Q: The target is a PAAR motif protein from Pseudomonadota: MHRPVIVLNDPTSHGGKVMTASSSMEIDGMPVALLHDLVSCPKHGPNKIIECDVGYQEGGRGVVVHYCKTECGAVVRATQTAVDF

The starting nanobody, numbered sequentially like the target, is: QVQLVESGGGLVQAGGSLRLSCAASRRLFSNANMAWFRQAPGKEREFVAKINLRYGLTTYGDSVKGRFTISRDKGKNTVYLQMDSLKPEDTAVYYCAASENSPNLRYPSSFDYWGQGTQVTVSS

Predicted starting complex, target first:
């Protein structure tokens, strides 16, 4: 099963959300997040996503997928369904 | 070695729609990108749209965003370009391209395989 990609505003396990999605890519019109994009955190303040799919990158930054970790120890949770091509 | 074959081009009135197809001769790598470019007479080849085959991620050129939609036939090696609200400025030869190296770039030089092109003419 493919892990779905993370888009702008997807939630974190700490009650935050993805704040930036700096790629030029979209899924269903929603911008896709890359490694080092920012999340908000009620407990820890803004911090970076530190995990990605190294197999698909834009400008050396991999696409962020479901359950990737953030600096503060949260995980990002996808609202998108995985697509298997 | 991949061969790409475009179809669906033709003559259409402004405001109309066309659907282009591009069939690849074999299954591409999962991280591959397929794209449409276009070239009007006397102009450089212009990026139109791209789709990543692993995630279904799309990117559009500014001049077509909101009017054109790239998609892929699930389980087949075919991509489509739905072109709506066509304008005379969209008149060009449309080329299908593919790359199995996944640098996620929009330059013609990033693509390894090219189709022969299909003519789209939009009359006013």
């Amino acid at each position: 099963m493919h892990r779905p990609v993370i888009v702008l505003n997807d939630p974190t396990s700490h009650g935050g959300k993805v704040m930036t999605a700096s790629s030029s890519m979209e899924i269903d019109g929603m911008p896709v997040a890359l490694l080092h994009d920012l999340v908000s955190c009620p407990k820890h303040g803004p911090n970076k996503i530190i995990e990605c799919d190294v197999g698909y990158q834009e400008g050396g930054r991999g696409v962020v997928v479901h359950y990737c970790k953030t600096e503060c120890g949260a995980v990002v949770r996808a609202t998108q369904t995985a697509v298997d091509f | 070695q991949v061969q790409l074959v475009e179809s669906g081009g033709g003559l259409v009135q402004a405001g109309g729609s066309l659907r282009l197809s591009c069939a690849a001769s074999r299954r591409l790598f999962s991280n591959a990108n397929m794209a449409w470019f276009r070239q009007a007479p006397g102009k450089e080849r212009e990026f139109v749209a791209k789709i990543n085959l692993r995630y279904g991620l799309t990117t559009y050129g500014d001049s077509v965003k909101g009017r054109f939609t790239i998609s892929r036939d699930k389980g087949k090696n075919t991509v489509y370009l739905q072109m709506d609200s066509l304008k005379p400025e969209d008149t060009a030869v449309y080329y299908c391209a593919a790359s199995e190296n996944s640098p996620n770039l929009r330059y013609p030089s990033s693509f390894d395989y090219w189709g022969q092109g299909t003519q789209v003419t939009v009359s006013s």

A: Every structure and every effect on binding described here is computed rather than measured.

Q: What does swapping N to V at nanobody position 52, in CDR2, do?

A: Predicted binding is reduced. N52 rests against target Y56, but the valine design cannot be placed reliably, so contacts offer no explanation.

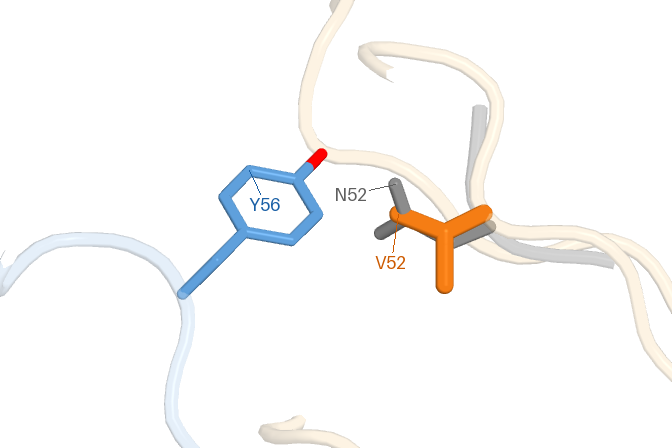
N to V at 52 beside target Y56, with old side chains gray, new ones orange and target residues blue. In every panel, a dashed line is a polar contact in that particular model; the text follows the consensus of the predictions, so the two can differ.

Q: Back on the starting design, what about T to K at 58 with P to K at 103?

A: Predicted affinity increases, making this the baseline. Position 58 keeps its backbone hydrogen bond to target E26, and K103 grazes the target. In CDR3, S102 and N104 gain backbone bonds to target Q57, though binder K65 loses its salt bridge to E26. Removing proline may let the loop settle, but neither swap is tested alone.

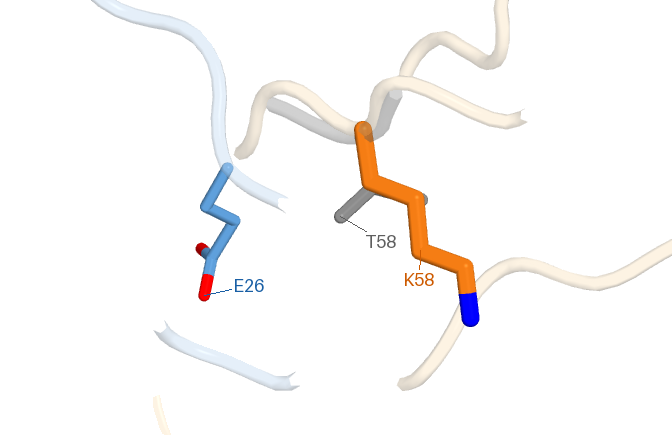
T to K at 58, with target E26.

Q: And R to L at 54 with N to S at 104?

A: Predicted binding is greatly improved, and both carry forward. Position 54 trades a salt bridge with target D53 for contact with H2. The smaller S104 still meets target M25, Y56, Q57 and E58, while the hydrogen bond to target S24 passes to binder T59. The credit cannot be divided.

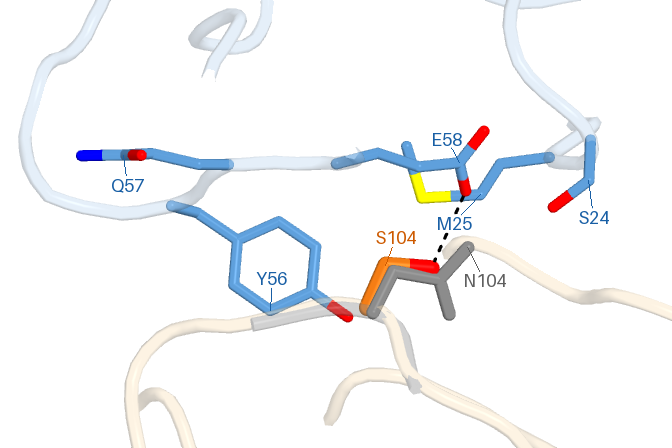
N to S at 104 among target S24, M25, Y56, Q57 and E58.

Q: What about S to G at 102?

A: This is expected to help, and it joins the baseline. The backbone bond to target Q57 persists, so contacts don't explain the gain. Glycine's flexibility may suit this stretch of CDR3.

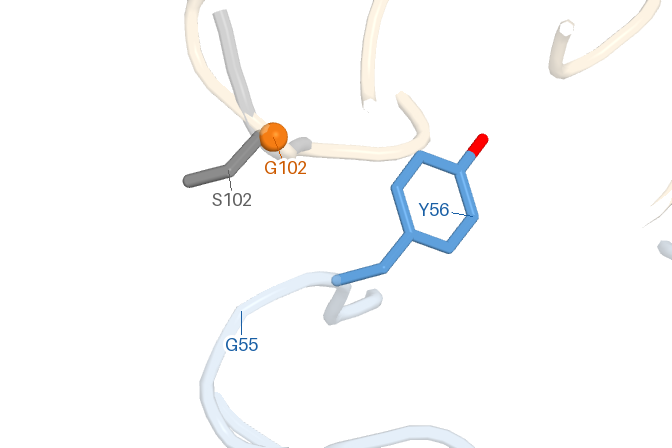
S to G at 102 near target G55 and Y56.

Q: Next, N to W at 33, T to I at 59 and G to N at 102?

A: The design is predicted to bind far worse, with no dependable placement. In the baseline, N33 in CDR1 hydrogen-bonds to target Y56, and T59 to target S24. Bulky tryptophan and nonpolar isoleucine may be poor substitutes, though any of the swaps could be responsible.

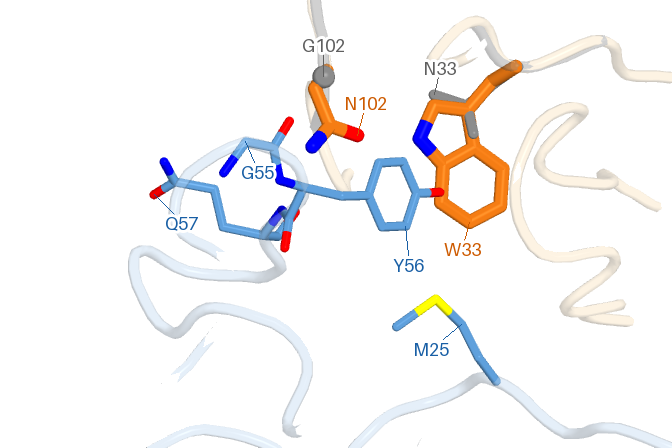
G to N at 102 and N to W at 33, overlaid on the baseline pose, with target M25, G55, Y56 and Q57.

Q: How about N to R at 31 with Y to R at 55?

A: Predicted affinity decreases sharply, and the binding position becomes uncertain. N31 only brushes the target, whereas binder Y55 lies against H2, V5 and V65 and hydrogen-bonds to D53. A charged arginine plausibly suits those valines less than an aromatic ring does.

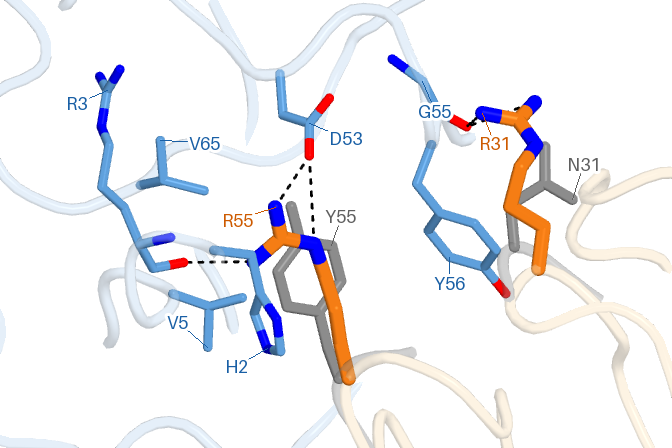
Y to R at 55 and N to R at 31, with target H2, V5, D53, Y56 and V65.

Q: What follows from R to S at 27, L to H at 54 and L to Y at 57?

A: Together they are expected to hurt considerably. Position 27 makes no lasting contact either way, and H54 still meets target H2. L57 fills a hydrophobic patch of target V5, M25, I27, V32 and Y56. Tyrosine reaches V63 but loses V5, V32 and Y56, and binder N33 loses its hold on Y56, suggesting the larger ring disturbs the fit.

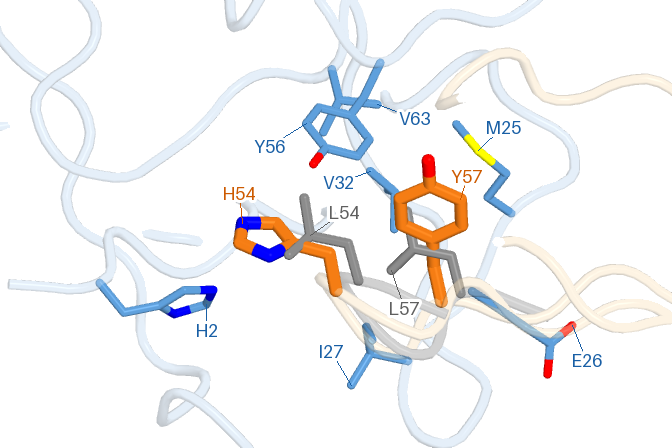
L to Y at 57 and L to H at 54, with target H2, M25, I27, V32, Y56 and V63.

Q: And L to I at 54 with S to F at 104?

A: Predicted binding is strongly reduced, and no trustworthy complex emerges. Phenylalanine cannot reproduce serine's side-chain hydrogen bonding near target E58 and may crowd M25 and Y56. Isoleucine's different branching beside target H2 could also matter.

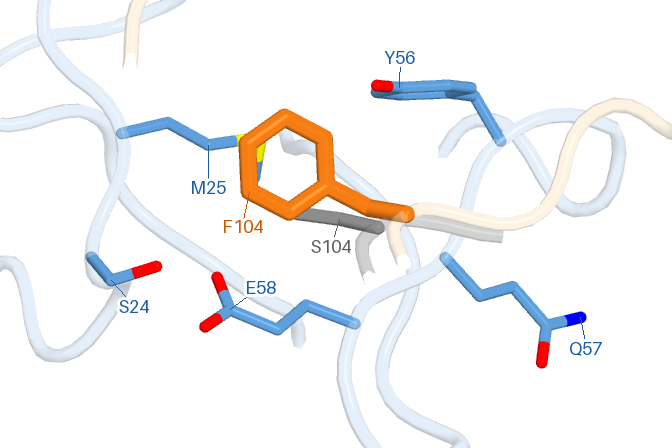
S to F at 104 among target S24, M25, Y56, Q57 and E58.

Q: What about N to L at 33, K to R at 50 and L to V at 57?

A: These are predicted to diminish binding greatly. L33 touches target Y56 without the hydrogen bond, the shorter V57 misses target I27, and position 50 stays marginal. Binder G102 also loses its backbone bond to Q57. Lost polar anchoring and a less filled patch may both contribute.

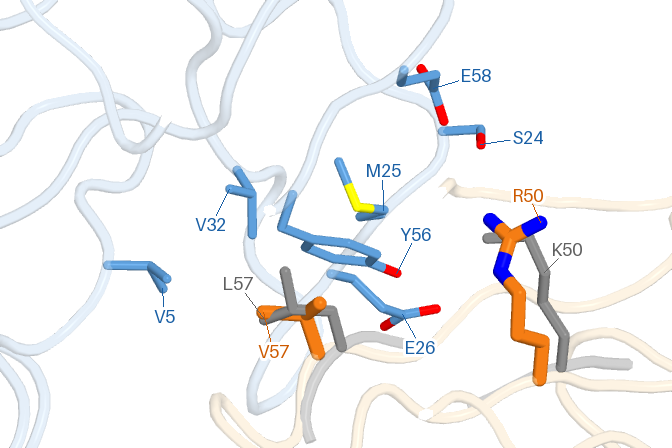
L to V at 57 and K to R at 50, with target V5, S24, M25, V32, Y56 and E58.

Q: How do F to S at 29, N to V at 52 and K to Y at 58 fare?

A: Predicted binding is improved, giving a new baseline. Y58 keeps the backbone bond to target E26, lies against E26 and I27, and hydrogen-bonds to the backbone of G29. S29 skims target F85, which binder S30 and L54 now contact. V52 still meets Y56. That swap was predicted to hurt alone in the starting design, so either its context matters or the others outweigh it.

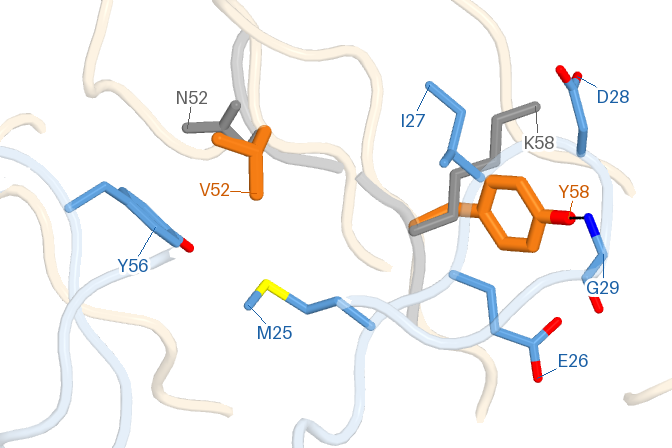
K to Y at 58 and N to V at 52, with target E26, I27, G29 and Y56.

Q: What about R to F at 27 with K to S at 103?

A: Predicted affinity falls steeply, leaving no reliable pose. Baseline R27 leans on target F85, and K103 only grazes Y56 and Q57. These modest contacts don't account for so large a loss.

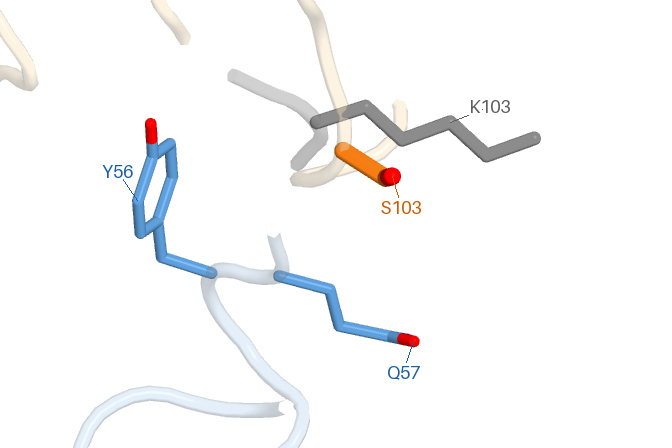
K to S at 103 beside target Y56 and Q57.

Q: And L to V at 54 with S to G at 104?

A: This pair is expected to hurt badly, and its placement is unresolved. Valine may be too short to span target H2 and F85, while glycine removes the hydroxyl near target E58.

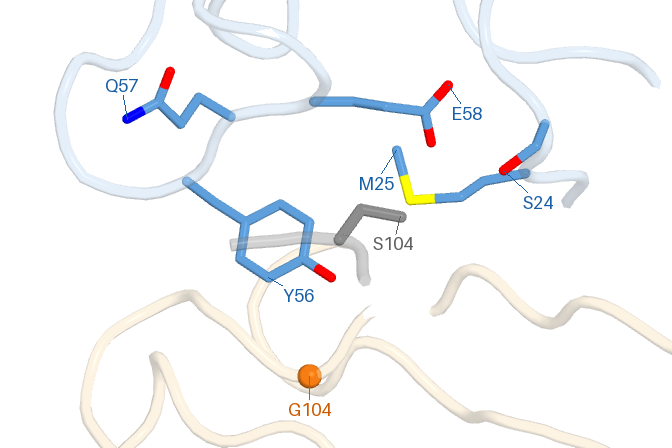
S to G at 104, overlaid on the baseline pose, with target S24, M25, Y56, Q57 and E58.

Q: Then V to F at 52, L to M at 54 and L to R at 57?

A: The design is predicted to bind much worse and finds no convincing position. Arginine would bring charge into the hydrophobic patch that L57 occupies, and phenylalanine might crowd target Y56. Methionine's part is unclear.

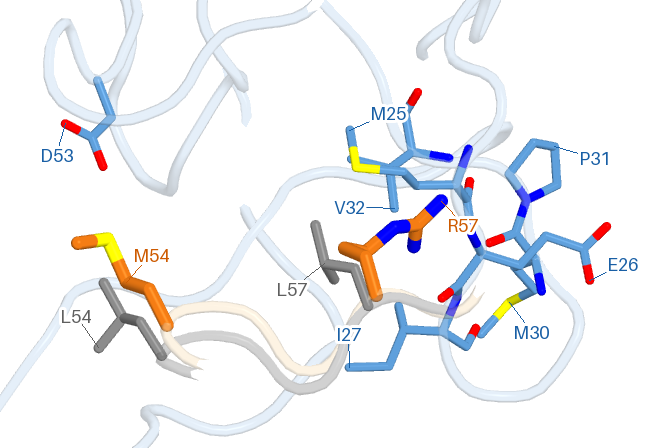
L to R at 57 and L to M at 54, overlaid on the baseline pose, with target M25, I27, V32 and D53.

Q: What about N to D at 33, Y to D at 58 and G to L at 102?

A: Predicted binding is severely reduced, with the pose in doubt. D58 would replace the ring with a negative charge near acidic target E26 and D28. D33 adds charge beside target Y56, and leucine may restrict CDR3. No single cause can be isolated.

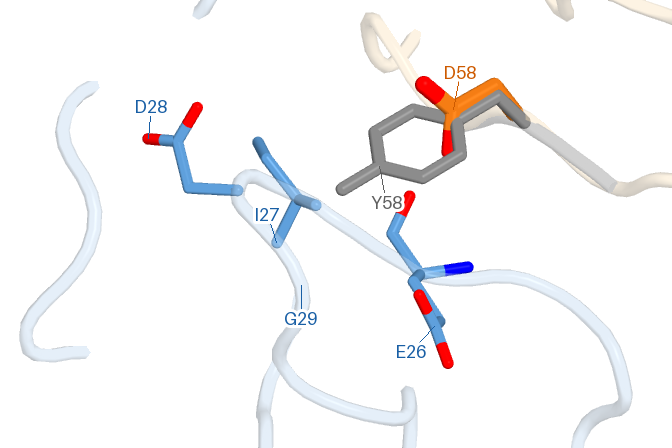
Y to D at 58 beside target E26, I27, D28 and G29.

Q: And N to Y at 33 alone?

A: That swap is predicted to diminish binding sharply, and the nanobody cannot be placed with confidence. Asparagine both touches and hydrogen-bonds to target Y56. Every replacement tried appears in a poorer design, suggesting a need for a small, neutral, polar side chain.

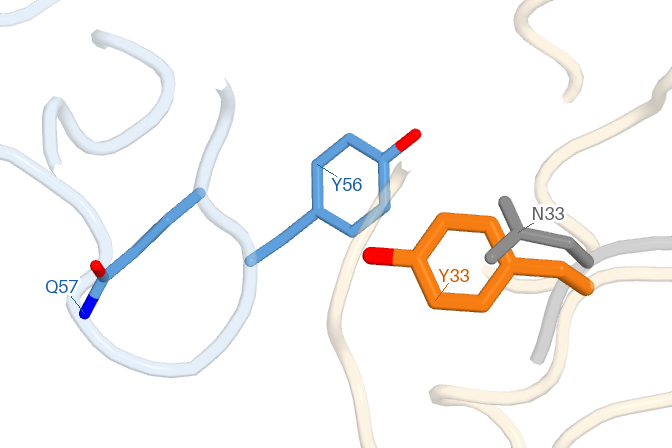
N to Y at 33 beside target Y56 and Q57.

Q: What about T to K at 59 with K to V at 103?

A: Predicted affinity decreases greatly. T59 hydrogen-bonds to the backbone of target S24, whereas lysine merely brushes S24 and M25. V103 remains peripheral, but neighboring S104 loses its M25 contact and E58 hydrogen bond, so either swap may matter.

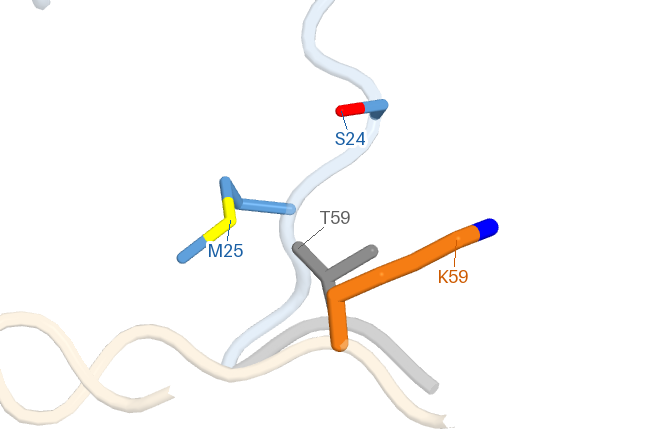
T to K at 59 beside target S24 and M25.

Q: Which design comes out best?

A: The baseline carrying S29, V52, L54, Y58, G102, K103 and S104. It is predicted to bind far better than the start, with a confidently modelled interface: QVQLVESGGGLVQAGGSLRLSCAASRRLSSNANMAWFRQAPGKEREFVAKIVLLYGLYTYGDSVKGRFTISRDKGKNTVYLQMDSLKPEDTAVYYCAASENGKSLRYPSSFDYWGQGTQVTVSS

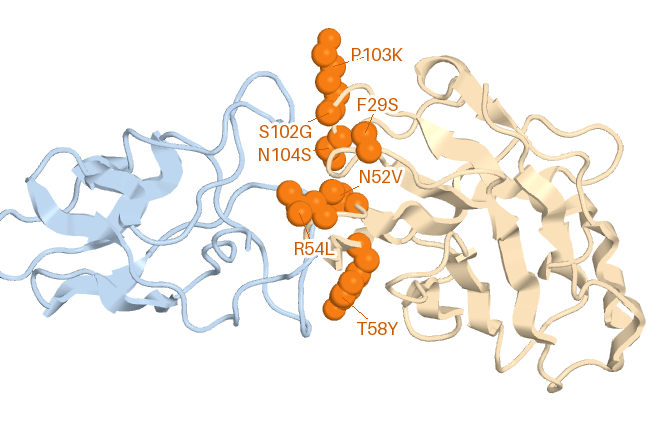
The final complex, target pale blue and nanobody pale orange, with changed side chains as orange spheres.

Q: What does this target want from a binder?

A: The predictions favor a largely hydrophobic CDR2: leucine at 54 against target H2 and F85, tyrosine at 55 by V5, V65 and D53, leucine at 57 in the patch around M25 and I27, and tyrosine at 58 along E26 to G29. Small polar side chains complete the fit, with N33 bonding to target Y56, T59 to S24 and S104 to E58. Glycine is favored at 102, where the CDR3 backbone pairs with target Q57.

They disfavor bulk at 33, 102 and 104, arginine at 55 or 57, acid at 58, resizing L57 and giving up the short hydrogen-bonding side chains. Only the preferences for G102 over serine and N33 over tyrosine come from single swaps among these, so the rest are less certain.